# Nanobody edits against a Cysteiniphilum nucleotidyltransferase domain-containing protein

Target, the Cysteiniphilum nucleotidyltransferase domain-containing protein: MLLRDKDHKLLVVLANNTIKTPCEIWVYGSRVDGSAHEASDLDLVIRSHDLKPLHTSELQAFKEAIQISNIPILVQVLDWARIPKVFHENILKRYAILKPLS

Starting nanobody, numbered sequentially along the chain: QVQLQESGGGLVEAGGSLRLSCLGSGLISNLVVVGWFRQAPGKEREFVASITPEIDTTNYADSVKGRFTISRDNAKNTVYLQMSSLKPEDTAVYYCAGWFPGIGAVWGQGTQVTVSS

Co-folded model of the target and the binder:
């Protein structure tokens, strides 16, 4: 995936400190399909261990921490359990693991 | 609970320097990330700088790179923004904000910086 090591490490630290539910975070979209450039959006989806919806406060906390850190690209964050099944099928075609299950 | 208070603002001539302080009234040692933002009259609030102590990582807006430095002093429970080579376009109210475990985002009340030509 196209992502600076500095930004990758930062996102993992922010996720570990804001989302306490065991989860995995995937990158999908242009940064894994070869169509991205430096300013492309970073598309993230969070998958809780049991694939149930995250409490909205955890998702909001992660987004707030990203805002304060100002990673220099737009980061869009979805919850796997809250998006339609057609999105699951598309993401499964191509993704990379940003944060392994923890 | 944590509260943040900015200080060190004021009037300075172009080319001058100021150091802003962001003092926490609680357990700032637990901070995950702290940032400085600024808002000029009639403009949206914009990012200036951030520090993430766990991984010793800083970020800067392009407009301030090489002129501003963010740092943290654990002994004084304070985050600093050292501003040098100040320009009139740096005139704004400067806010610090932090994200803290168990609390979430906390924003300060702001300190005015005015850079005269």

All structures and binding outcomes here were computed, and none was measured experimentally.

## Round 1

T52L and N59H altered the nanobody's CDR2, where Thr52 packed against target Leu10 and Asn59 hydrogen-bonded to target Lys6 and the Ser69 backbone. Predicted affinity fell, and the starting design remained the parent sequence. Leu52 reached target Leu14 as well as Leu10, but His59 only packed against Lys6. The lost hydrogen bonds may have outweighed the added nonpolar contact.

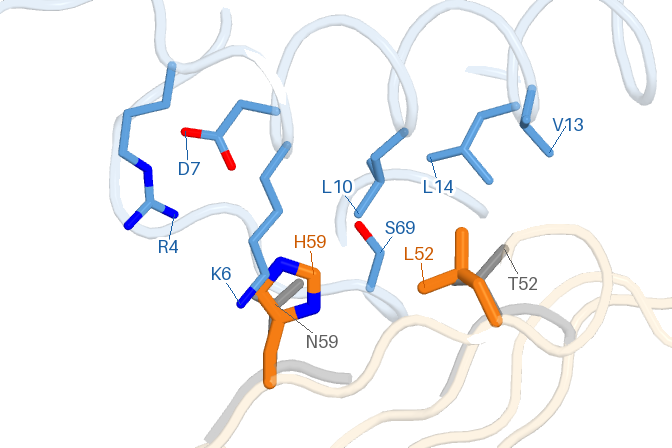
T52L and N59H near target Lys6, Leu10, Leu14 and Ser69, with old side chains gray, new ones orange and target residues blue. Only one of the repeated predictions is pictured each time, with dashes for its possible hydrogen bonds; the text counts only contacts that most of the models share.

## Round 2

W99N replaced a CDR3 tryptophan that lay across target Asn17, Thr18, Ala61, Glu64 and Ala65. The edit was expected to reduce affinity and was dropped. Asn99 hydrogen-bonded to the target's Ala61 backbone and touched Ala65, while binder Asn59 and Ala97 lost target Lys6 and Ile68, respectively. A small polar group probably covered this partly nonpolar surface poorly.

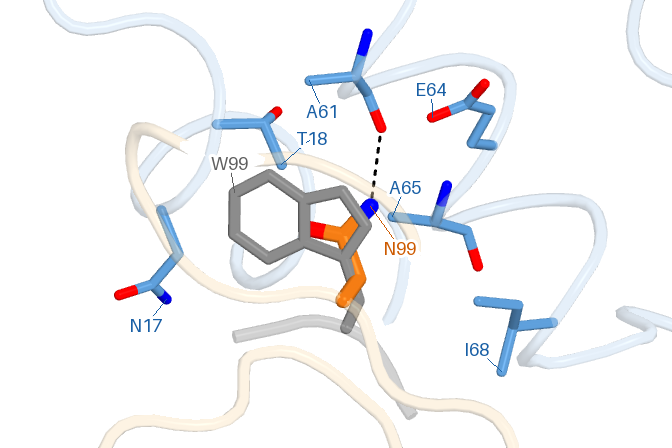
W99N beside target Asn17, Thr18, Ala61, Glu64 and Ala65.

## Round 3

E54D, I55Y and G98N were combined. In CDR2, Glu54 touched target Val13 and hydrogen-bonded to Asn17, and Ile55 rested on target Lys9, Leu10 and Val13. CDR3 Gly98 grazed target Ile68. Predicted binding was much weaker, and the edits were discarded. No reliable pose emerged, although the shorter aspartate may have missed Asn17 and the larger residues may have crowded the interface.

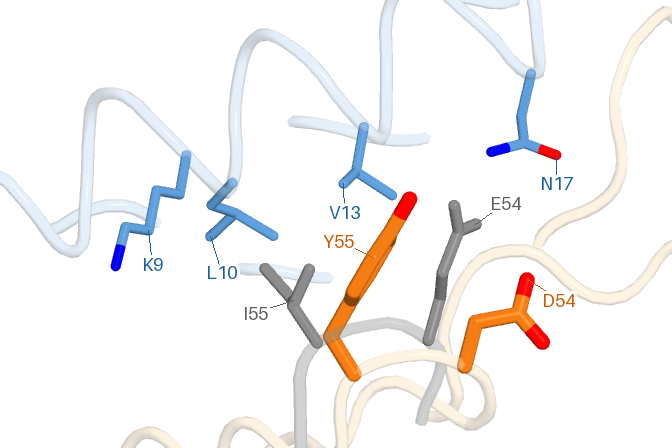
E54D and I55Y overlaid on the parent pose, near target Lys9, Leu10, Val13 and Asn17.

## Round 4

S50M and G98S changed CDR2 Ser50, which packed against target Ser69 and hydrogen-bonded to its backbone, and Gly98, at the edge of target Ile68. The pair came out far behind in the prediction and was not kept. Its placement was uncertain, but methionine cannot donate serine's hydrogen bond and may have been too large.

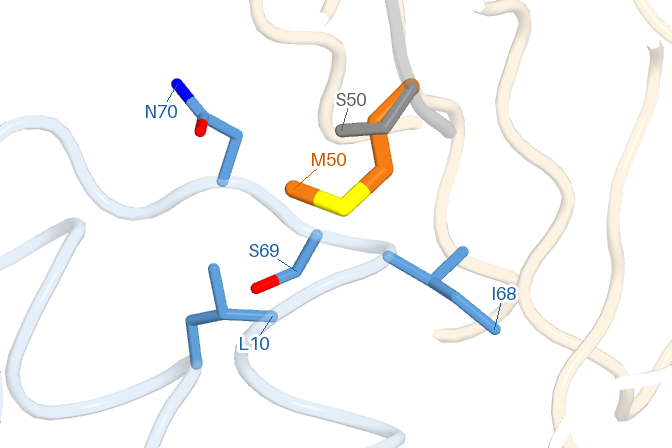
S50M overlaid on the parent pose, near target Leu10, Ile68, Ser69 and Asn70.

## Round 5

E54D and I55P changed the CDR2 residues facing target Lys9, Leu10, Val13 and Asn17, while A97W enlarged a CDR3 alanine lying against target Ile68. The set was predicted to destabilize the complex severely and was dropped. No dependable pose was found. Proline could have distorted the loop, or tryptophan could have overfilled the space beside Ile68.

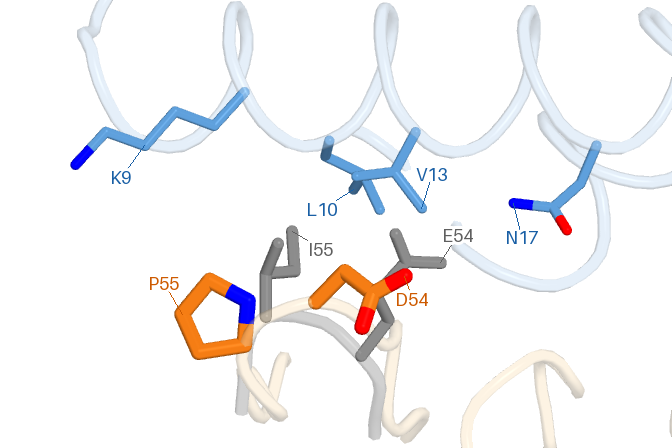
E54D and I55P overlaid on the parent pose, near target Lys9, Leu10, Val13 and Asn17.

## Round 6

I28T, W99L and A105R came together. CDR1 Ile28 had no stable contact, Trp99 spanned the target surface from Asn17 to Ala65, and CDR3 Ala105 brushed target Glu64 and Ile68. Predicted affinity rose, making this the parent sequence.

Arg105 packed against target Glu64 and Ile68, hydrogen-bonding to Gln67 and, through its own backbone, to Glu64. Leu99 retained only target Glu64 and Ala65, Thr28 made no stable contact, and binder Ile55 lost target Lys9. A long cationic side chain plausibly suited this acidic site, although no edit was tested alone.

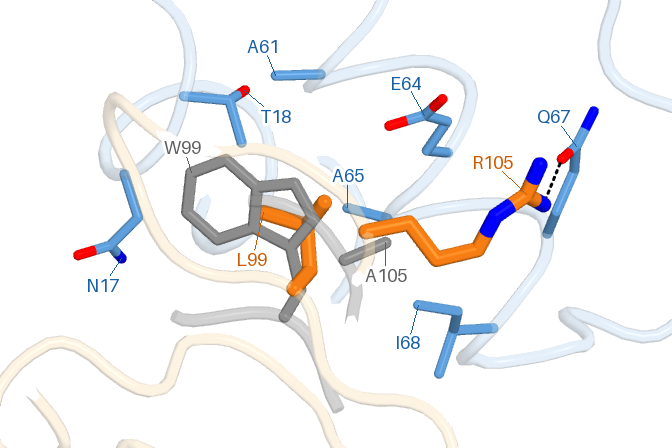
W99L and A105R beside target Glu64, Ala65, Gln67 and Ile68.

## Round 7

T52D, T57D and R105Y replaced the binder residues touching, respectively, target Leu10, Lys6 and the Glu64, Gln67 and Ile68 patch. Predicted affinity fell sharply, so the parent sequence stood. The pose was unresolved. Placing a carboxylate against Leu10 and removing the positive charge near Glu64 were both plausible costs.

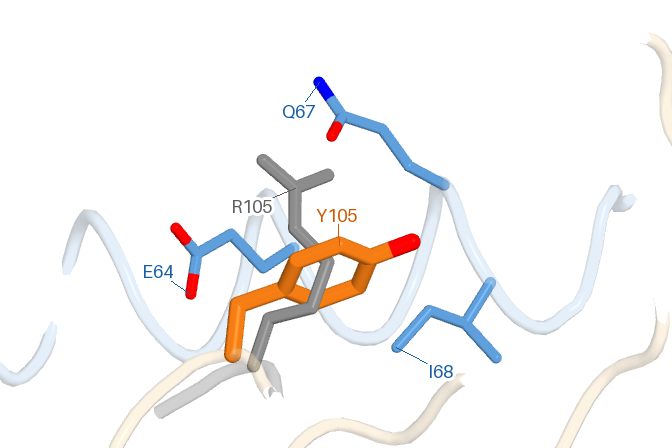
R105Y overlaid on the parent pose, near target Glu64, Gln67 and Ile68.

## Round 8

V33A, G35S and T58S were introduced. In CDR1, Val33 packed against target Leu14, Ala65, Ile68 and Ser69, and Gly35 skimmed Ile68. The backbone of CDR2 Thr58 hydrogen-bonded to target Lys6. The edits were expected to reduce affinity greatly and were set aside. No trustworthy pose resulted, though shrinking Val33 may have left a hydrophobic gap.

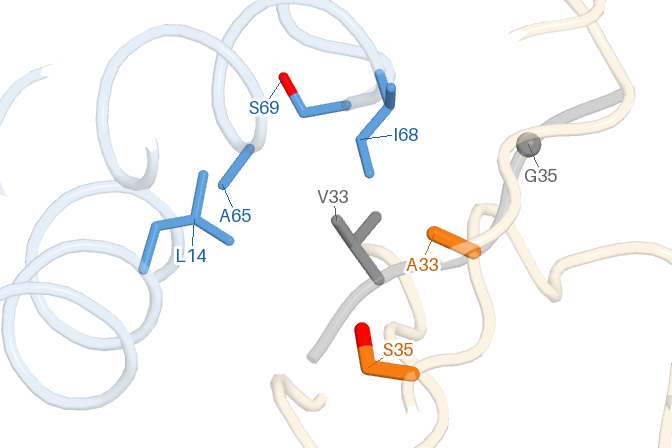
V33A and G35S near target Leu14, Ala65, Ile68 and Ser69.

## Round 9

I55V shortened a side chain on target Leu10 and Val13, and L99F enlarged one on target Glu64 and Ala65. Predicted binding was far weaker, and neither was retained. Phe99 added target Thr18 and Ala61, but Val55 lost Leu10, and binder Thr57 and Asn59 lost contacts with target Lys6. The extra CDR3 coverage apparently failed to offset a loosened CDR2.

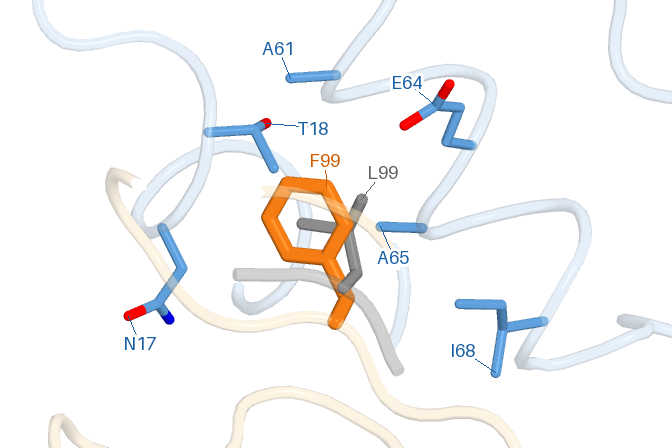
L99F beside target Thr18, Ala61, Glu64 and Ala65.

## Round 10

P101A replaced a CDR3 proline that only brushed target Asn17. It came out ahead in the prediction and entered the parent sequence. Ala101 was equally peripheral, while binder Val32 gained target Leu14 and binder Leu99 lost target Glu64. These small shifts did not clearly explain the result, though removing proline may have relaxed the loop.

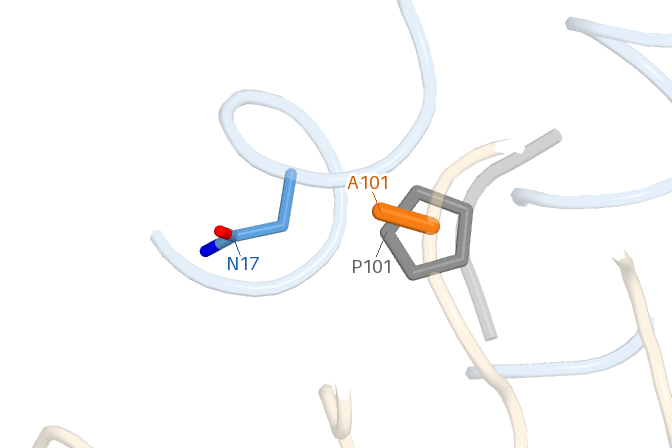
P101A near target Asn17.

## Round 11

L99A trimmed the CDR3 leucine resting on target Ala65. The edit was predicted to destabilize the complex and was discarded. Ala99 still touched Ala65, so the partner was unchanged, but a methyl group probably buried less surface.

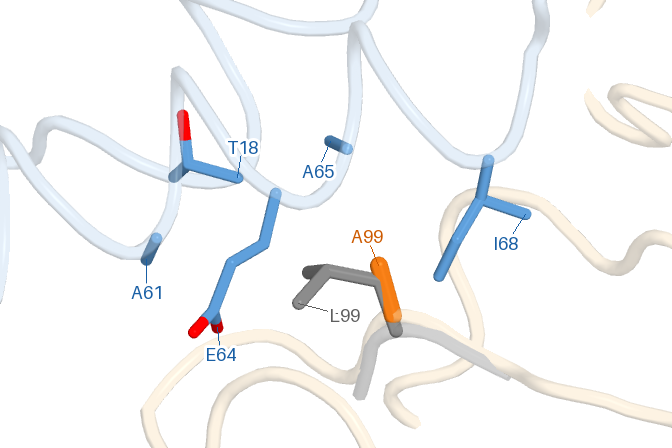
L99A beside target Ala61, Glu64, Ala65 and Ile68.

## Round 12

T57Q and N59Q lengthened CDR2 side chains. Thr57 packed against target Lys6, and Asn59 hydrogen-bonded to Lys6 and the target's Ser69 backbone. Predicted binding was stronger, and both joined the parent sequence.

Gln57 kept the packing and added a hydrogen bond to the Lys6 backbone. Gln59 made only glancing contacts, and binder Thr58 lost its bond to Lys6. The reach of Gln57 may have helped, but the net loss of hydrogen bonds left the gain incompletely explained.

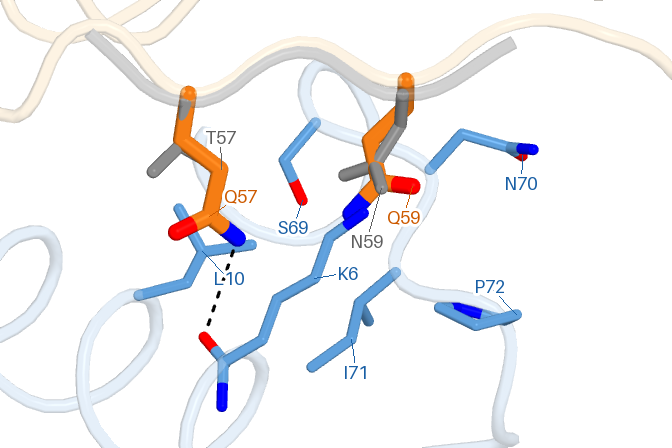
T57Q and N59Q near target Lys6, Leu10, Ser69 and Asn70.

## Round 13

V32I, V33P and T58S were combined. CDR1 Val32 touched target Leu14 and Asn17, Val33 sat among target Leu14, Ala65, Ile68 and Ser69, and Thr58 now only grazed target Lys6. Predicted affinity fell steeply, leaving the parent sequence unchanged. The variant could not be placed reliably. Proline may have disrupted the backbone and packing at position 33.

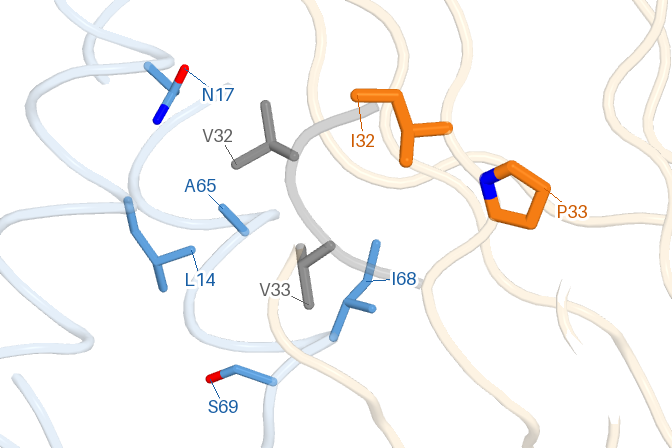
V32I and V33P overlaid on the parent pose, near target Leu14, Asn17, Ala65 and Ile68.

## Round 14

G104Y added an aromatic ring to CDR3 where glycine had skimmed target Glu64. It came out far behind in the prediction and was dropped. Tyr104 found no stable partner, and binder Leu99 gained target Ala61. The contacts did not explain the loss, but the loop may have needed glycine's flexibility.

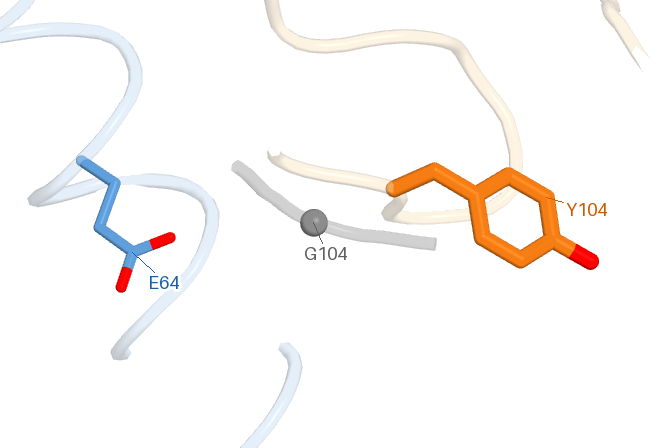
G104Y near target Glu64.

## Round 15

S50G and G104D changed the serine bonded to the target's Ser69 backbone and the glycine near target Glu64. The pair was expected to reduce affinity markedly and was not adopted. The pose was indeterminate. Gly50 lacked the bonding hydroxyl, while Asp104 may have restricted the loop or repelled Glu64.

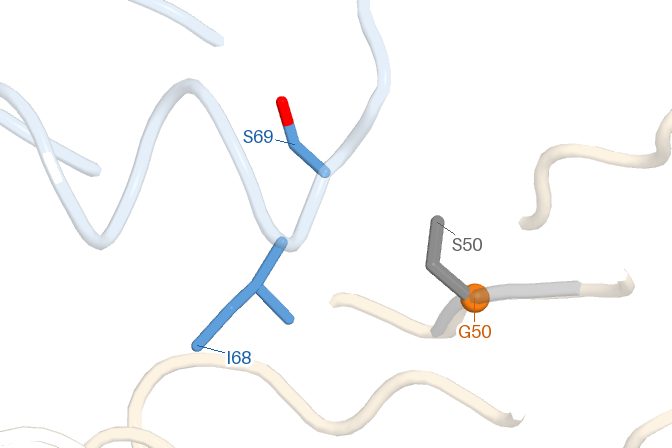
S50G near target Ile68 and Ser69.

## Round 16

V33A alone shortened the valine contacting target Leu14, Ala65, Ile68 and Ser69. Predicted binding was much weaker, and the parent sequence was retained. No credible pose remained, suggesting that Val33 anchored the interface and that this edit could have sufficed for the loss in round 8.

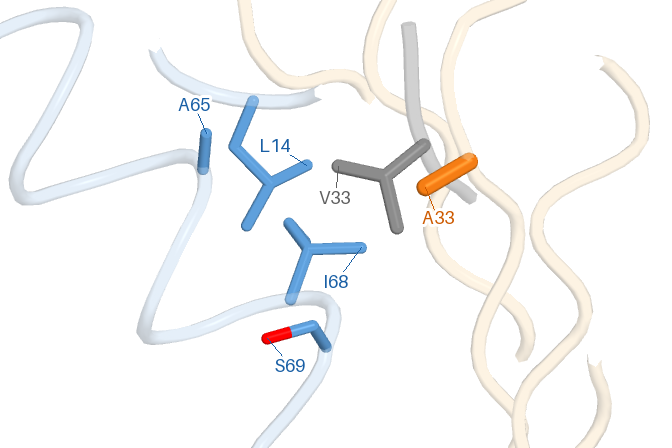
V33A near target Leu14, Ala65, Ile68 and Ser69.

## Final design and target preferences

The best design, from round 12, carried I28T, T57Q, N59Q, W99L, P101A and A105R. Its predicted binding was far stronger than at the start, and its confidently modelled interface included a salt bridge from binder Arg105 to target Glu64.

Final sequence: QVQLQESGGGLVEAGGSLRLSCLGSGLTSNLVVVGWFRQAPGKEREFVASITPEIDQTQYADSVKGRFTISRDNAKNTVYLQMSSLKPEDTAVYYCAGLFAGIGRVWGQGTQVTVSS

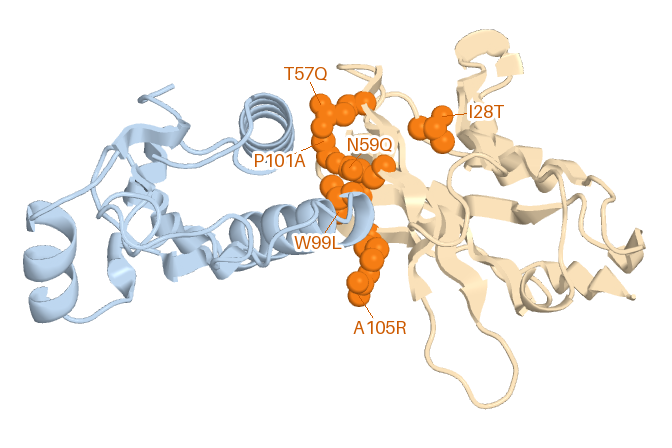
The final complex, with the target pale blue, the binder pale orange and side chains differing from the start as orange spheres.

The predictions favored nonpolar packing on the target's helices: binder Val33 among Leu14, Ala65 and Ile68, binder Ile55 on Leu10 and Val13, and leucine over alanine at binder position 99, against Ala65. Around this core, the favored design paired binder Ser50 with the target's Ser69 backbone, Glu54 with Asn17, Gln57 with Lys6, and Arg105 with Glu64 and Gln67. Support for these polar residues and Ile55 came only from combined edits.

In the binder, the predictions also preferred alanine to proline at 101. They disfavored shrinking Val33, placing asparagine or alanine at 99, and adding bulk at Gly104, as well as every combination that replaced Ser50 or shortened Glu54.